A phenylalanine in a surface loop marks this site on small ribosomal subunit protein uS8 from Archaeoglobus fulgidus. It lies near an asparagine-bearing stretch and a helical methionine, and the binder modelled against this surface is a 124-residue nanobody. Structures and effects on binding all come from prediction, so they are informed guesses and not measurements. Numbering is sequential along each chain and follows no antibody scheme.

Target sequence: MSVDTLSNAMIAIKNAEMVGEKKCEIKPASKLIGNVLKVMKDYGYIKGFEYVENHRGGKFIVELSGNINDCGAIRPRFSSSVTEYEMYEKRYLPARDFGILIVSTTKGVMSQKDARKQRLGGVLLAYVY

Starting nanobody: QVQLVESGGGLVQAGGSLRLSCAASRRLSSLKSVAWFRQAPGKEREFVAKINIAGGTTTYGDSVKGRFTISRDKGKNTVYLQMDSLKPEDTAVYYCAAFLPPNQRAPGEPKFYWGQGTQVTVSS

Structure prediction before any mutation:
């Protein structure tokens, strides 16, 4: 049975944010999860995060800011062209310019806004707003 | 259930100011955030401003940064949108929305509620 650790990480963040916790623990860590957290930090959805070695796959400690209304992983991980980002924005975000999609591109993991500016398609990973 | 009532819309000349109010039927402390959106004729609804209730953190759409200010009244269940340096492009119906945290929602209750909207018209 496959375990989707990104989906679990996003659920943990959502739940911790909704009850007002200041920190959230994510186990196990992964490069993918870390890249998603970096984008969330850059847009101010979290204050920051820290990798902690626990010799069991590592963990992240995420500092929460209260800036998330909802977040989650996008399943399945749809491939999107630059022109298709608008369709996915309408599907996952409640309004234009509200929130971000986090996408994996050939230039790295970034928001759909940054991917659009760089004219990069990508694979949808998550949404946050 | 949350009811939201917008007020303060009207006609104003370009460069002018308006203050919108959003009165909530529930204590603001029971809400995650309150936001303003707008919809111009023939366009999609777009984000204007958000305030997170617990921390007071604000976020703005790119087209309104520096001109609009969202705030809350601590003594009333009211959120405000101060709109300065208004442009004809700001003409729209403005909607208030409130987001509920999961622990404040009954099963089947929506994540967020919308007001009916208030018209803002900016003449050139």
């Amino acid at each position: 049975m496959s375990v989707d650790t990104l989906s679990n990480a996003m659920i943990a963040i959502k739940n911790a944010e909704m009850v007002g916790e200041k920190k959230c623990e994510i186990k196990p860590a992964s490069k993918l999860i870390g890249n998603v957290l970096k984008v969330m930090k850059d847009y101010g959805y979290i204050k920051g995060f820290e990798y902690v070695e626990n010799h069991r796959g590592g963990k992240f400690i995420v500092e929460l800011s209260g800036n998330i209304n909802d977040c989650g992983a996008i399943r399945p991980r749809f491939s999107s062209s630059v022109t298709e980002y608008e369709m996915y924005e309408k599907r996952y975000l409640p309004a234009r310019d509200f929130g971000i999609l986090i996408v994996s591109t050939t230039k790295g993991v970034m928001s759909q806004k940054d991917a659009r500016k760089q004219r990069l398609g990508g694979v949808l990973l998550a949404y946050v707003y | 259930q949350v009811q939201l009532v917008e007020s303060g819309g009207g006609l104003v000349q370009a460069g002018g100011s308006l203050r919108l109010s959003c009165a909530a039927s529930r204590r603001l402390s029971s809400l995650k955030s309150v936001a303003w959106f707008r919809q111009a004729p023939g366009k999609e609804r777009e984000f204007v401003a958000k305030i997170n209730i617990a921390g007071g953190t604000t976020t703005y759409g790119d087209s309104v940064k520096g001109r609009f200010t969202i705030s809350r009244d601590k003594g009333k269940n009211t959120v405000y949108l101060q709109m300065d340096s208004l442009k004809p492009e700001d003409t729209a119906v403005y909607y208030c929305a409130a987001f509920l945290p999961p622990n404040q929602r009954a099963p089947g209750e929506p994540k967020f509620y919308w007001g009916q909207g208030t018209q803002v018209t900016v003449s050139s």

At the start, the binder's framework residues Phe37 and Phe47 pack against target Phe98. CDR1 and CDR2 form hydrogen bonds with target Gly66, Asn67 and Asn69, while CDR3 reaches target Met18 and Asp70. All mutations are in the binder, and each variant is built on and compared with the running best, initially the starting design.

The P101E+N103Q variant shows reduced predicted binding. Both original CDR3 residues only graze target Met18, and the variant cannot be placed on the target with confidence. Losing proline's constraint on the loop may contribute, but such faint contacts do not explain the result.

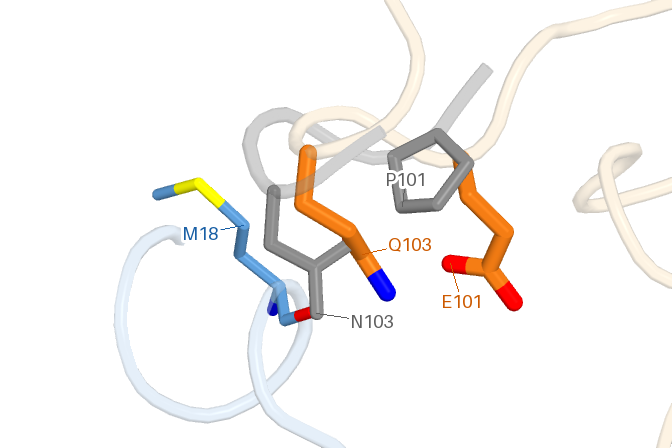
P101E+N103Q beside target Met18, with old side chains in gray, new ones in orange and target residues in blue. These views use one predicted model apiece and draw its polar contacts as dashes; the description keeps to bonds found in a majority of the models.

If K50R+T57F+P102L is made, binding is expected to improve greatly, and this variant becomes the running best. In CDR2, Arg50 keeps the lysine's hydrogen bond to the target's Asn67 backbone and its packing on Phe98. Phe57 extends the threonine's contact with target Asn67 to Gly44 and Tyr45. In CDR3, Leu102 reaches target Lys14 and Asp70 as well as Met18, and neighboring Asn103 gains a hydrogen bond to the Met18 backbone. Broader packing plausibly underlies the gain, though no single mutation can be credited.

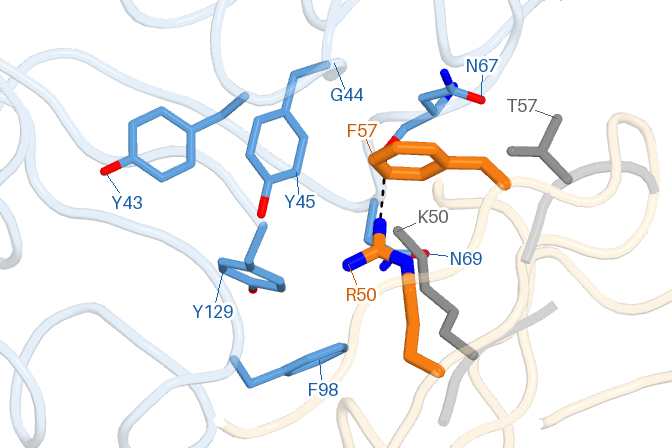
K50R and T57F among target Gly44, Tyr45, Asn67 and Phe98.

For the complex, F57I+F99W+L102Y is predicted to be a strongly affinity-reducing change. No reliable pose remains to compare with the packing of Phe57, of Leu102, or of CDR3 Phe99 on target Asn69 and Tyr129. The two enlarged CDR3 side chains may crowd the interface, but this is only an inference.

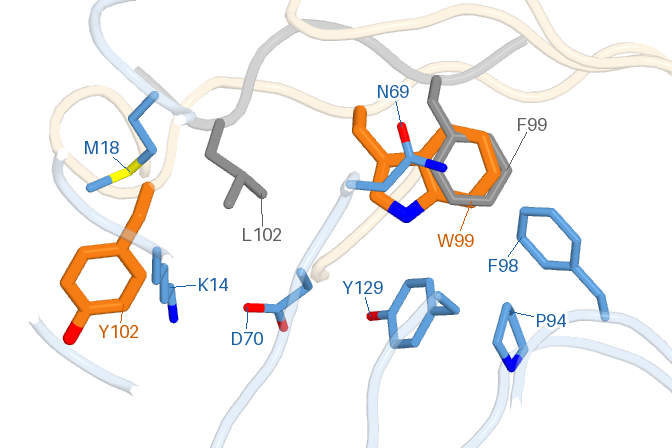
F99W and L102Y near target Met18, Asn69, Asp70 and Tyr129.

When N103R+F112G is applied, binding should weaken sharply. Arg103 still rests on target Met18 but lacks the asparagine's hydrogen bond to its backbone. Gly112, later in CDR3, has no side chain to replace the phenylalanine's packing on target Pro94 and Phe98. Binder Glu44 also switches its salt bridge from target Lys90 to Arg96, suggesting a small shift in the pose.

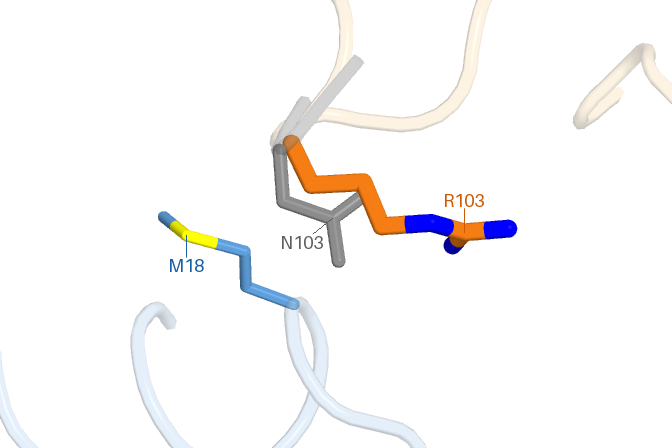
N103R beside target Met18.

With S33R+L102Y+F112W, the binder is likely far looser than the running best. Ser33 in CDR1 normally hydrogen-bonds to target Asn69, while Leu102 and Phe112 supply nonpolar packing. All three become larger, and the model finds no dependable pose. Crowding is plausible, though its source cannot be identified.

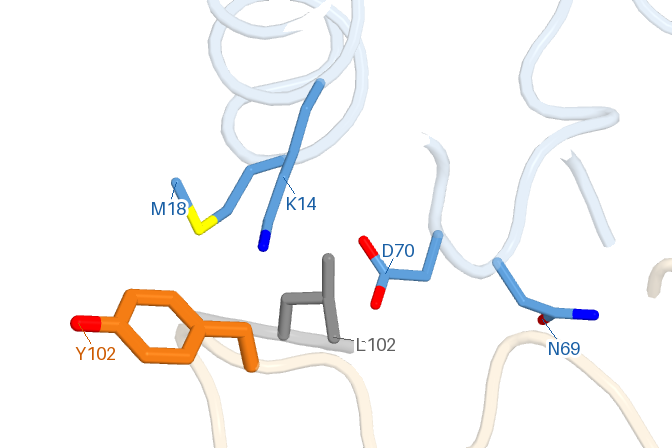
L102Y near target Lys14, Met18, Asn69 and Asp70, with the variant laid onto the earlier design's pose.

The predicted outcome of R50K+F57T is a large loss. This variant restores the starting CDR2 while keeping Leu102. Lys50 makes the same contacts as arginine, but Thr57 retains only target Asn67, giving up Gly44 and Tyr45, and Leu102 slips off target Asp70. Arg50 and Phe57 therefore appear important as a pair, with the phenyl ring's coverage the most visible difference.

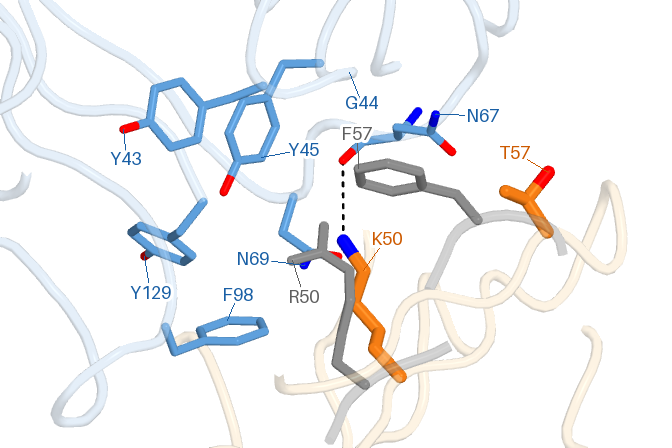
R50K+F57T near target Gly44, Tyr45, Asn67 and Phe98.

The R50K+N103K variant shows much weaker predicted binding. Lys50 and Lys103 still pack on target Phe98 and Met18, respectively, but the hydrogen bonds to the Asn67 and Met18 backbones disappear. Binder Phe57 also loses target Tyr45. Lysine does form the Asn67 bond in other designs, so arginine's broader guanidinium group may simply hold it more dependably.

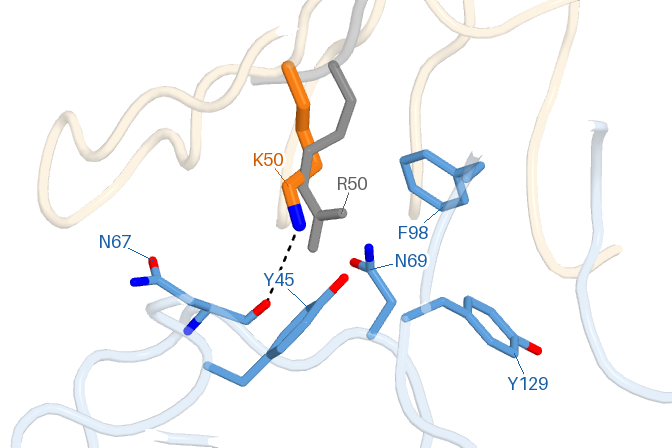
R50K near target Tyr45, Asn67 and Phe98.

If F57H+K111Y is made, binding is expected to suffer badly. His57 covers target Gly44 and Asn67 but misses Tyr45. In CDR3, Tyr111 packs on target Pro94, whereas the lysine only brushes Tyr129. That new contact does not rescue the variant, and the smaller, more polar imidazole may be a poor substitute for a phenyl ring.

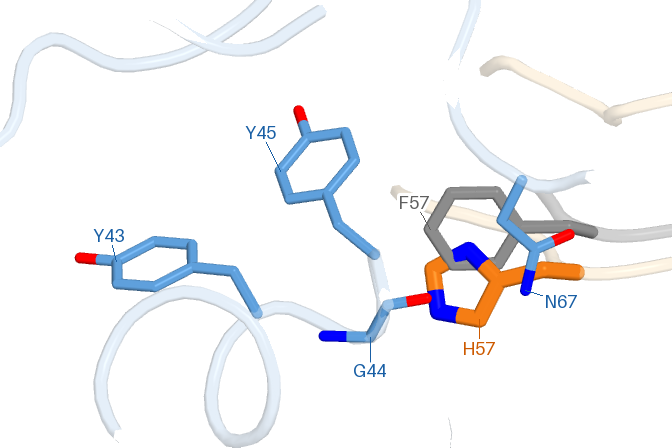
F57H beside target Gly44, Tyr45 and Asn67.

In the model, S33Y+L102D is a strongly affinity-reducing change. The variant has no trustworthy pose, so the reasons must be inferred from the running best. Tyrosine is bulky for the place where Ser33 meets target Asn69, and aspartate would put a negative charge where Leu102 packs against target Met18 and the acidic Asp70.

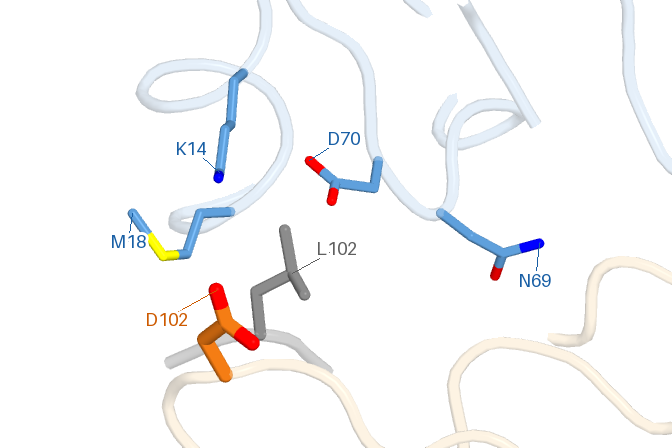
L102D near target Lys14, Met18 and Asp70, with the variant laid onto the earlier design's pose.

When N52T+F112L is applied, binding should weaken. Asn52 in CDR2 hydrogen-bonds to the backbone of target Gly66 and Asn67, whereas the shorter Thr52 bonds to Asn67 but misses Gly66. Leu112 keeps no stable contact where phenylalanine covers target Pro94 and Phe98, suggesting that hydrophobicity alone is not enough there.

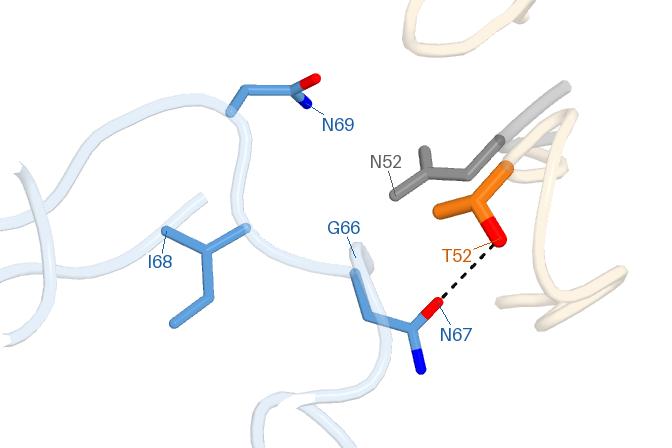
N52T beside target Gly66, Asn67, Ile68 and Asn69.

With R50H+F57Q, the binder is likely looser than the running best. His50 stays on target Phe98 but trades the Asn67 backbone hydrogen bond for one to Asn69. Gln57 touches only target Asn67, leaving Gly44 and Tyr45 uncovered. Binder Asn52 also loses hold of Asn67, so CDR2 seems less firmly seated overall.

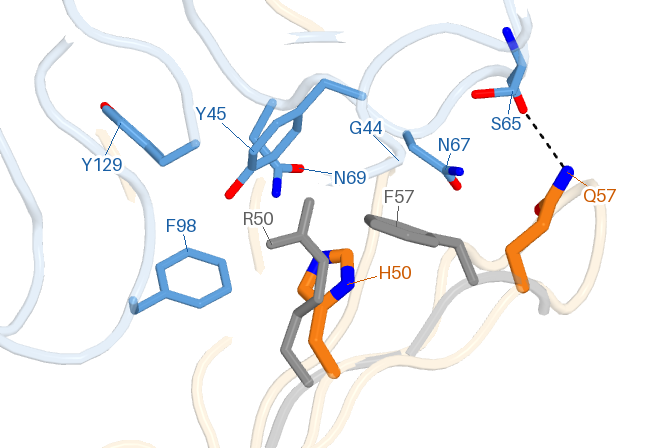
R50H+F57Q among target Gly44, Tyr45, Asn67, Asn69 and Phe98.

The computed outcome of R50T+N103Y is a large loss. Thr50 still touches target Phe98 but is presumably too short to reach the Asn67 backbone. Tyr103 packs on target Met18 without the asparagine's hydrogen bond, and binder Phe57 loses target Tyr45. Packing alone apparently does not replace the polar links.

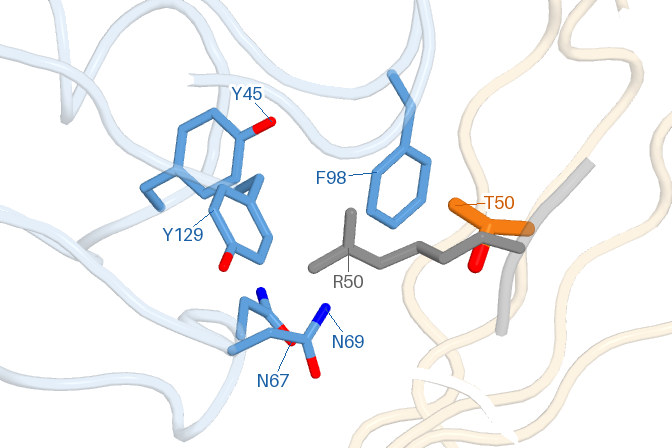
R50T near target Tyr45, Asn67 and Phe98.

The N103D+F112I variant shows greatly reduced predicted binding. Asp103 resembles asparagine in shape and stays against target Met18, but the backbone hydrogen bond is lost, as expected if it needs the amide as a donor. Ile112 retains target Pro94 but loses Phe98, covering less than the flat aromatic ring does.

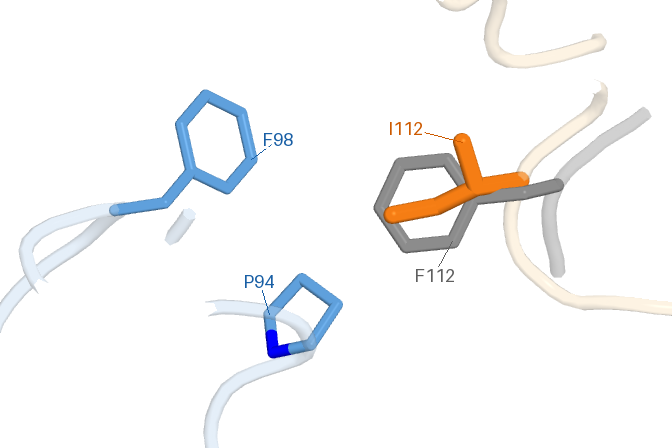
F112I beside target Pro94 and Phe98.

If R50A+L102F+N103Y is made, binding would probably be severely compromised. Ala50 and Tyr103 keep their packing on target Phe98 and Met18 but lose both backbone hydrogen bonds. Phe102 contacts target Lys14 and Met18 without Asp70. Binder Phe57 and Phe112 also lose target Tyr45 and Phe98, respectively, so the loosening spreads beyond the mutated positions.

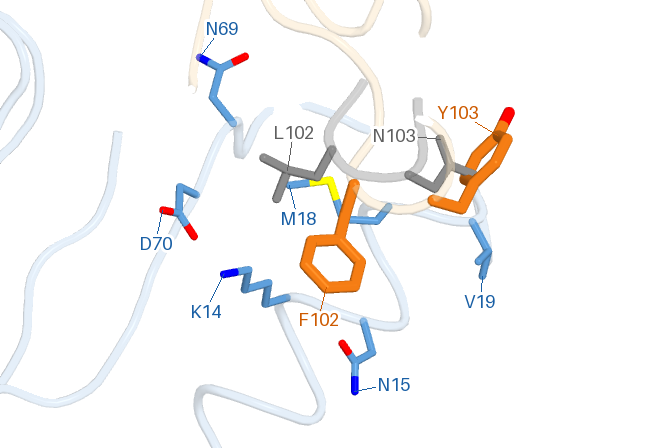
L102F and N103Y near target Lys14, Met18 and Asp70.

For the complex, S33T+G55S is predicted to be affinity-enhancing, and it becomes the running best. Thr33 preserves the serine's hydrogen bond to target Asn69 while adding only a methyl group. Ser55 in CDR2 makes a new hydrogen bond to target Asn67, where glycine has no lasting contact. That bond is an attractive explanation, although the two mutations are not tested separately.

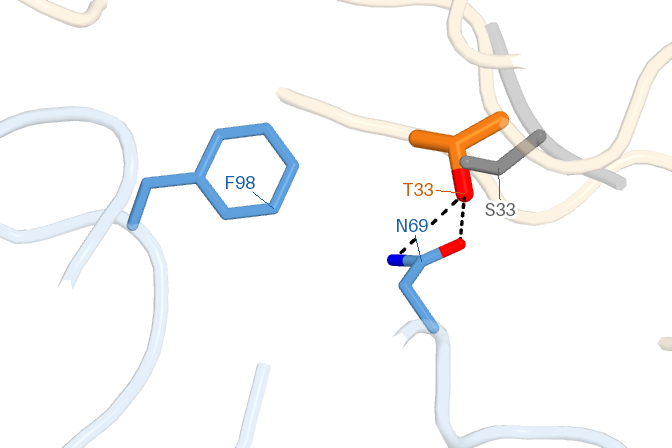
S33T near target Asn69 and Phe98.

When S55K+T59R is applied, binding should weaken. Lys55 gives up the hydrogen bond to target Asn67 and merely skims Ser65. Arg59 packs on target Tyr45, which threonine hardly reaches, and hydrogen-bonds to it and to the Tyr43 backbone. However, binder Phe57 loses target Gly44 and Tyr45, and binder Lys32 loses its bond to Gly66. The arginine may be competing with Phe57 for the same surface.

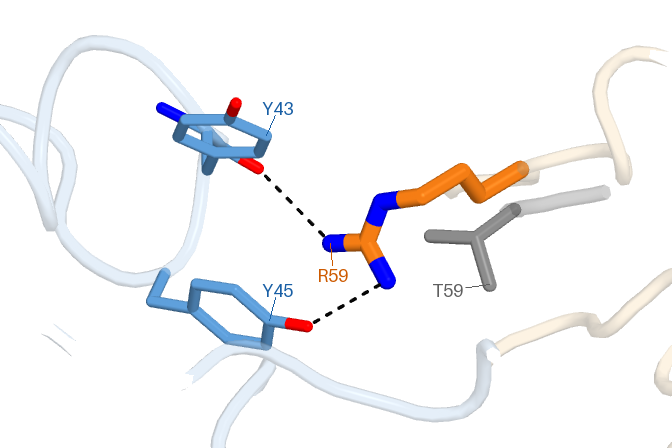
T59R beside target Tyr43 and Tyr45.

With S55G+F99G+L102F, the binder is likely looser than the running best. The glycines remove the Ser55 bond to target Asn67 and the Phe99 packing on target Asn69. Phe102 keeps target Met18 and Asp70 but loses Lys14, again covering less of this patch than leucine. The hydrogen bonds from binder Thr33, Arg50 and Asn103 also disappear, suggesting that these contacts support one another.

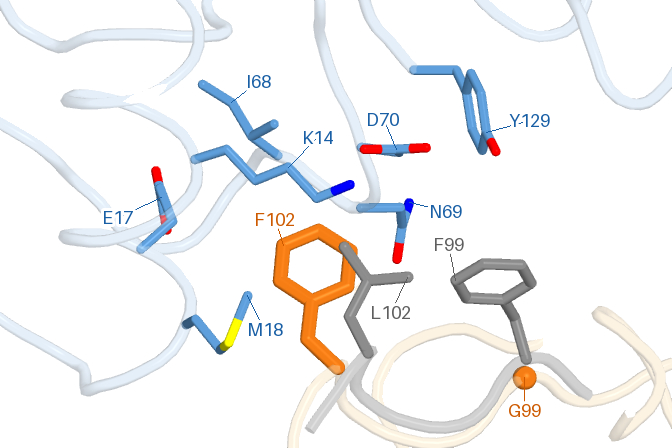
F99G and L102F near target Lys14, Met18, Asn69 and Asp70.

The predicted outcome of F99M+A106R is an improvement, and both mutations are carried forward. Met99 packs on target Asn69 and Tyr129, whereas phenylalanine in the running best contacts only Asn69. Position 106 in CDR3 makes no persistent contact as either alanine or arginine. A flexible methionine may fit this space better, but an indirect effect of Arg106 cannot be excluded.

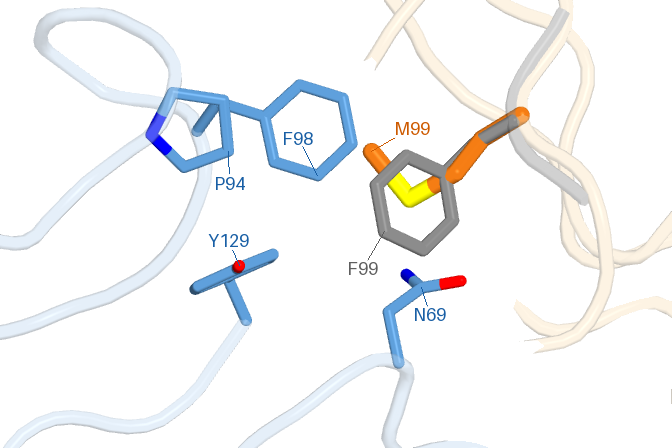
F99M among target Asn69, Pro94, Phe98 and Tyr129.

This last variant is the best overall and carries S33T+K50R+G55S+T57F+F99M+P102L+A106R. Its interface is modelled with confidence, and its predicted binding is far better than that of the starting design.

Final nanobody: QVQLVESGGGLVQAGGSLRLSCAASRRLSSLKTVAWFRQAPGKEREFVARINIASGFTTYGDSVKGRFTISRDKGKNTVYLQMDSLKPEDTAVYYCAAMLPLNQRRPGEPKFYWGQGTQVTVSS

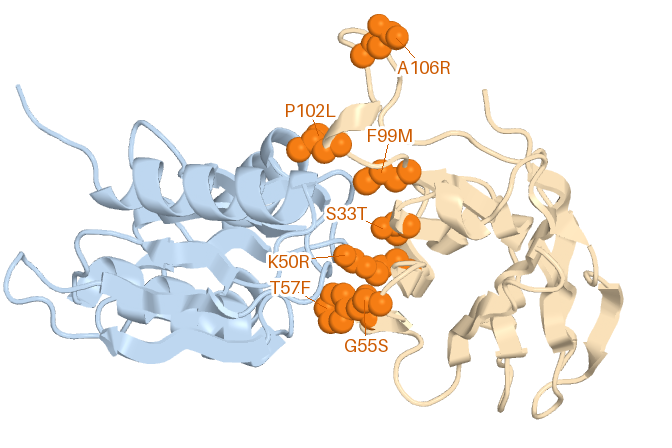
The final complex, with the target in pale blue, the binder in pale orange and side chains that differ from the start as orange spheres.

The predictions favor a binder that hydrogen-bonds along the target's Gly66 to Asn69 stretch and packs on the surfaces around it. The polar core calls for a long donor, arginine, at binder position 50, asparagine at 52, and small hydroxyl side chains at 33 and 55. Around this core, the preferred residues are Phe57 against target Gly44 and Tyr45, Phe112 against target Pro94 and Phe98, Met99 against target Asn69 and Tyr129, and Leu102 against target Lys14, Met18 and Asp70. Binder Phe37 and Phe47 add framework packing on target Ala95 and Phe98. Asn103 is also best kept, since every variant replacing it fares worse, although its bond to target Met18 is not evident in the final model.

The predictions disfavor bulky residues at binder position 33, aromatic or acidic ones at 102, short ones at 50, and replacement of the phenyl rings at 57 and 112. They also caution against new contacts that come at the expense of established ones. Because every variant combines mutations, these preferences are better supported as a set than one by one.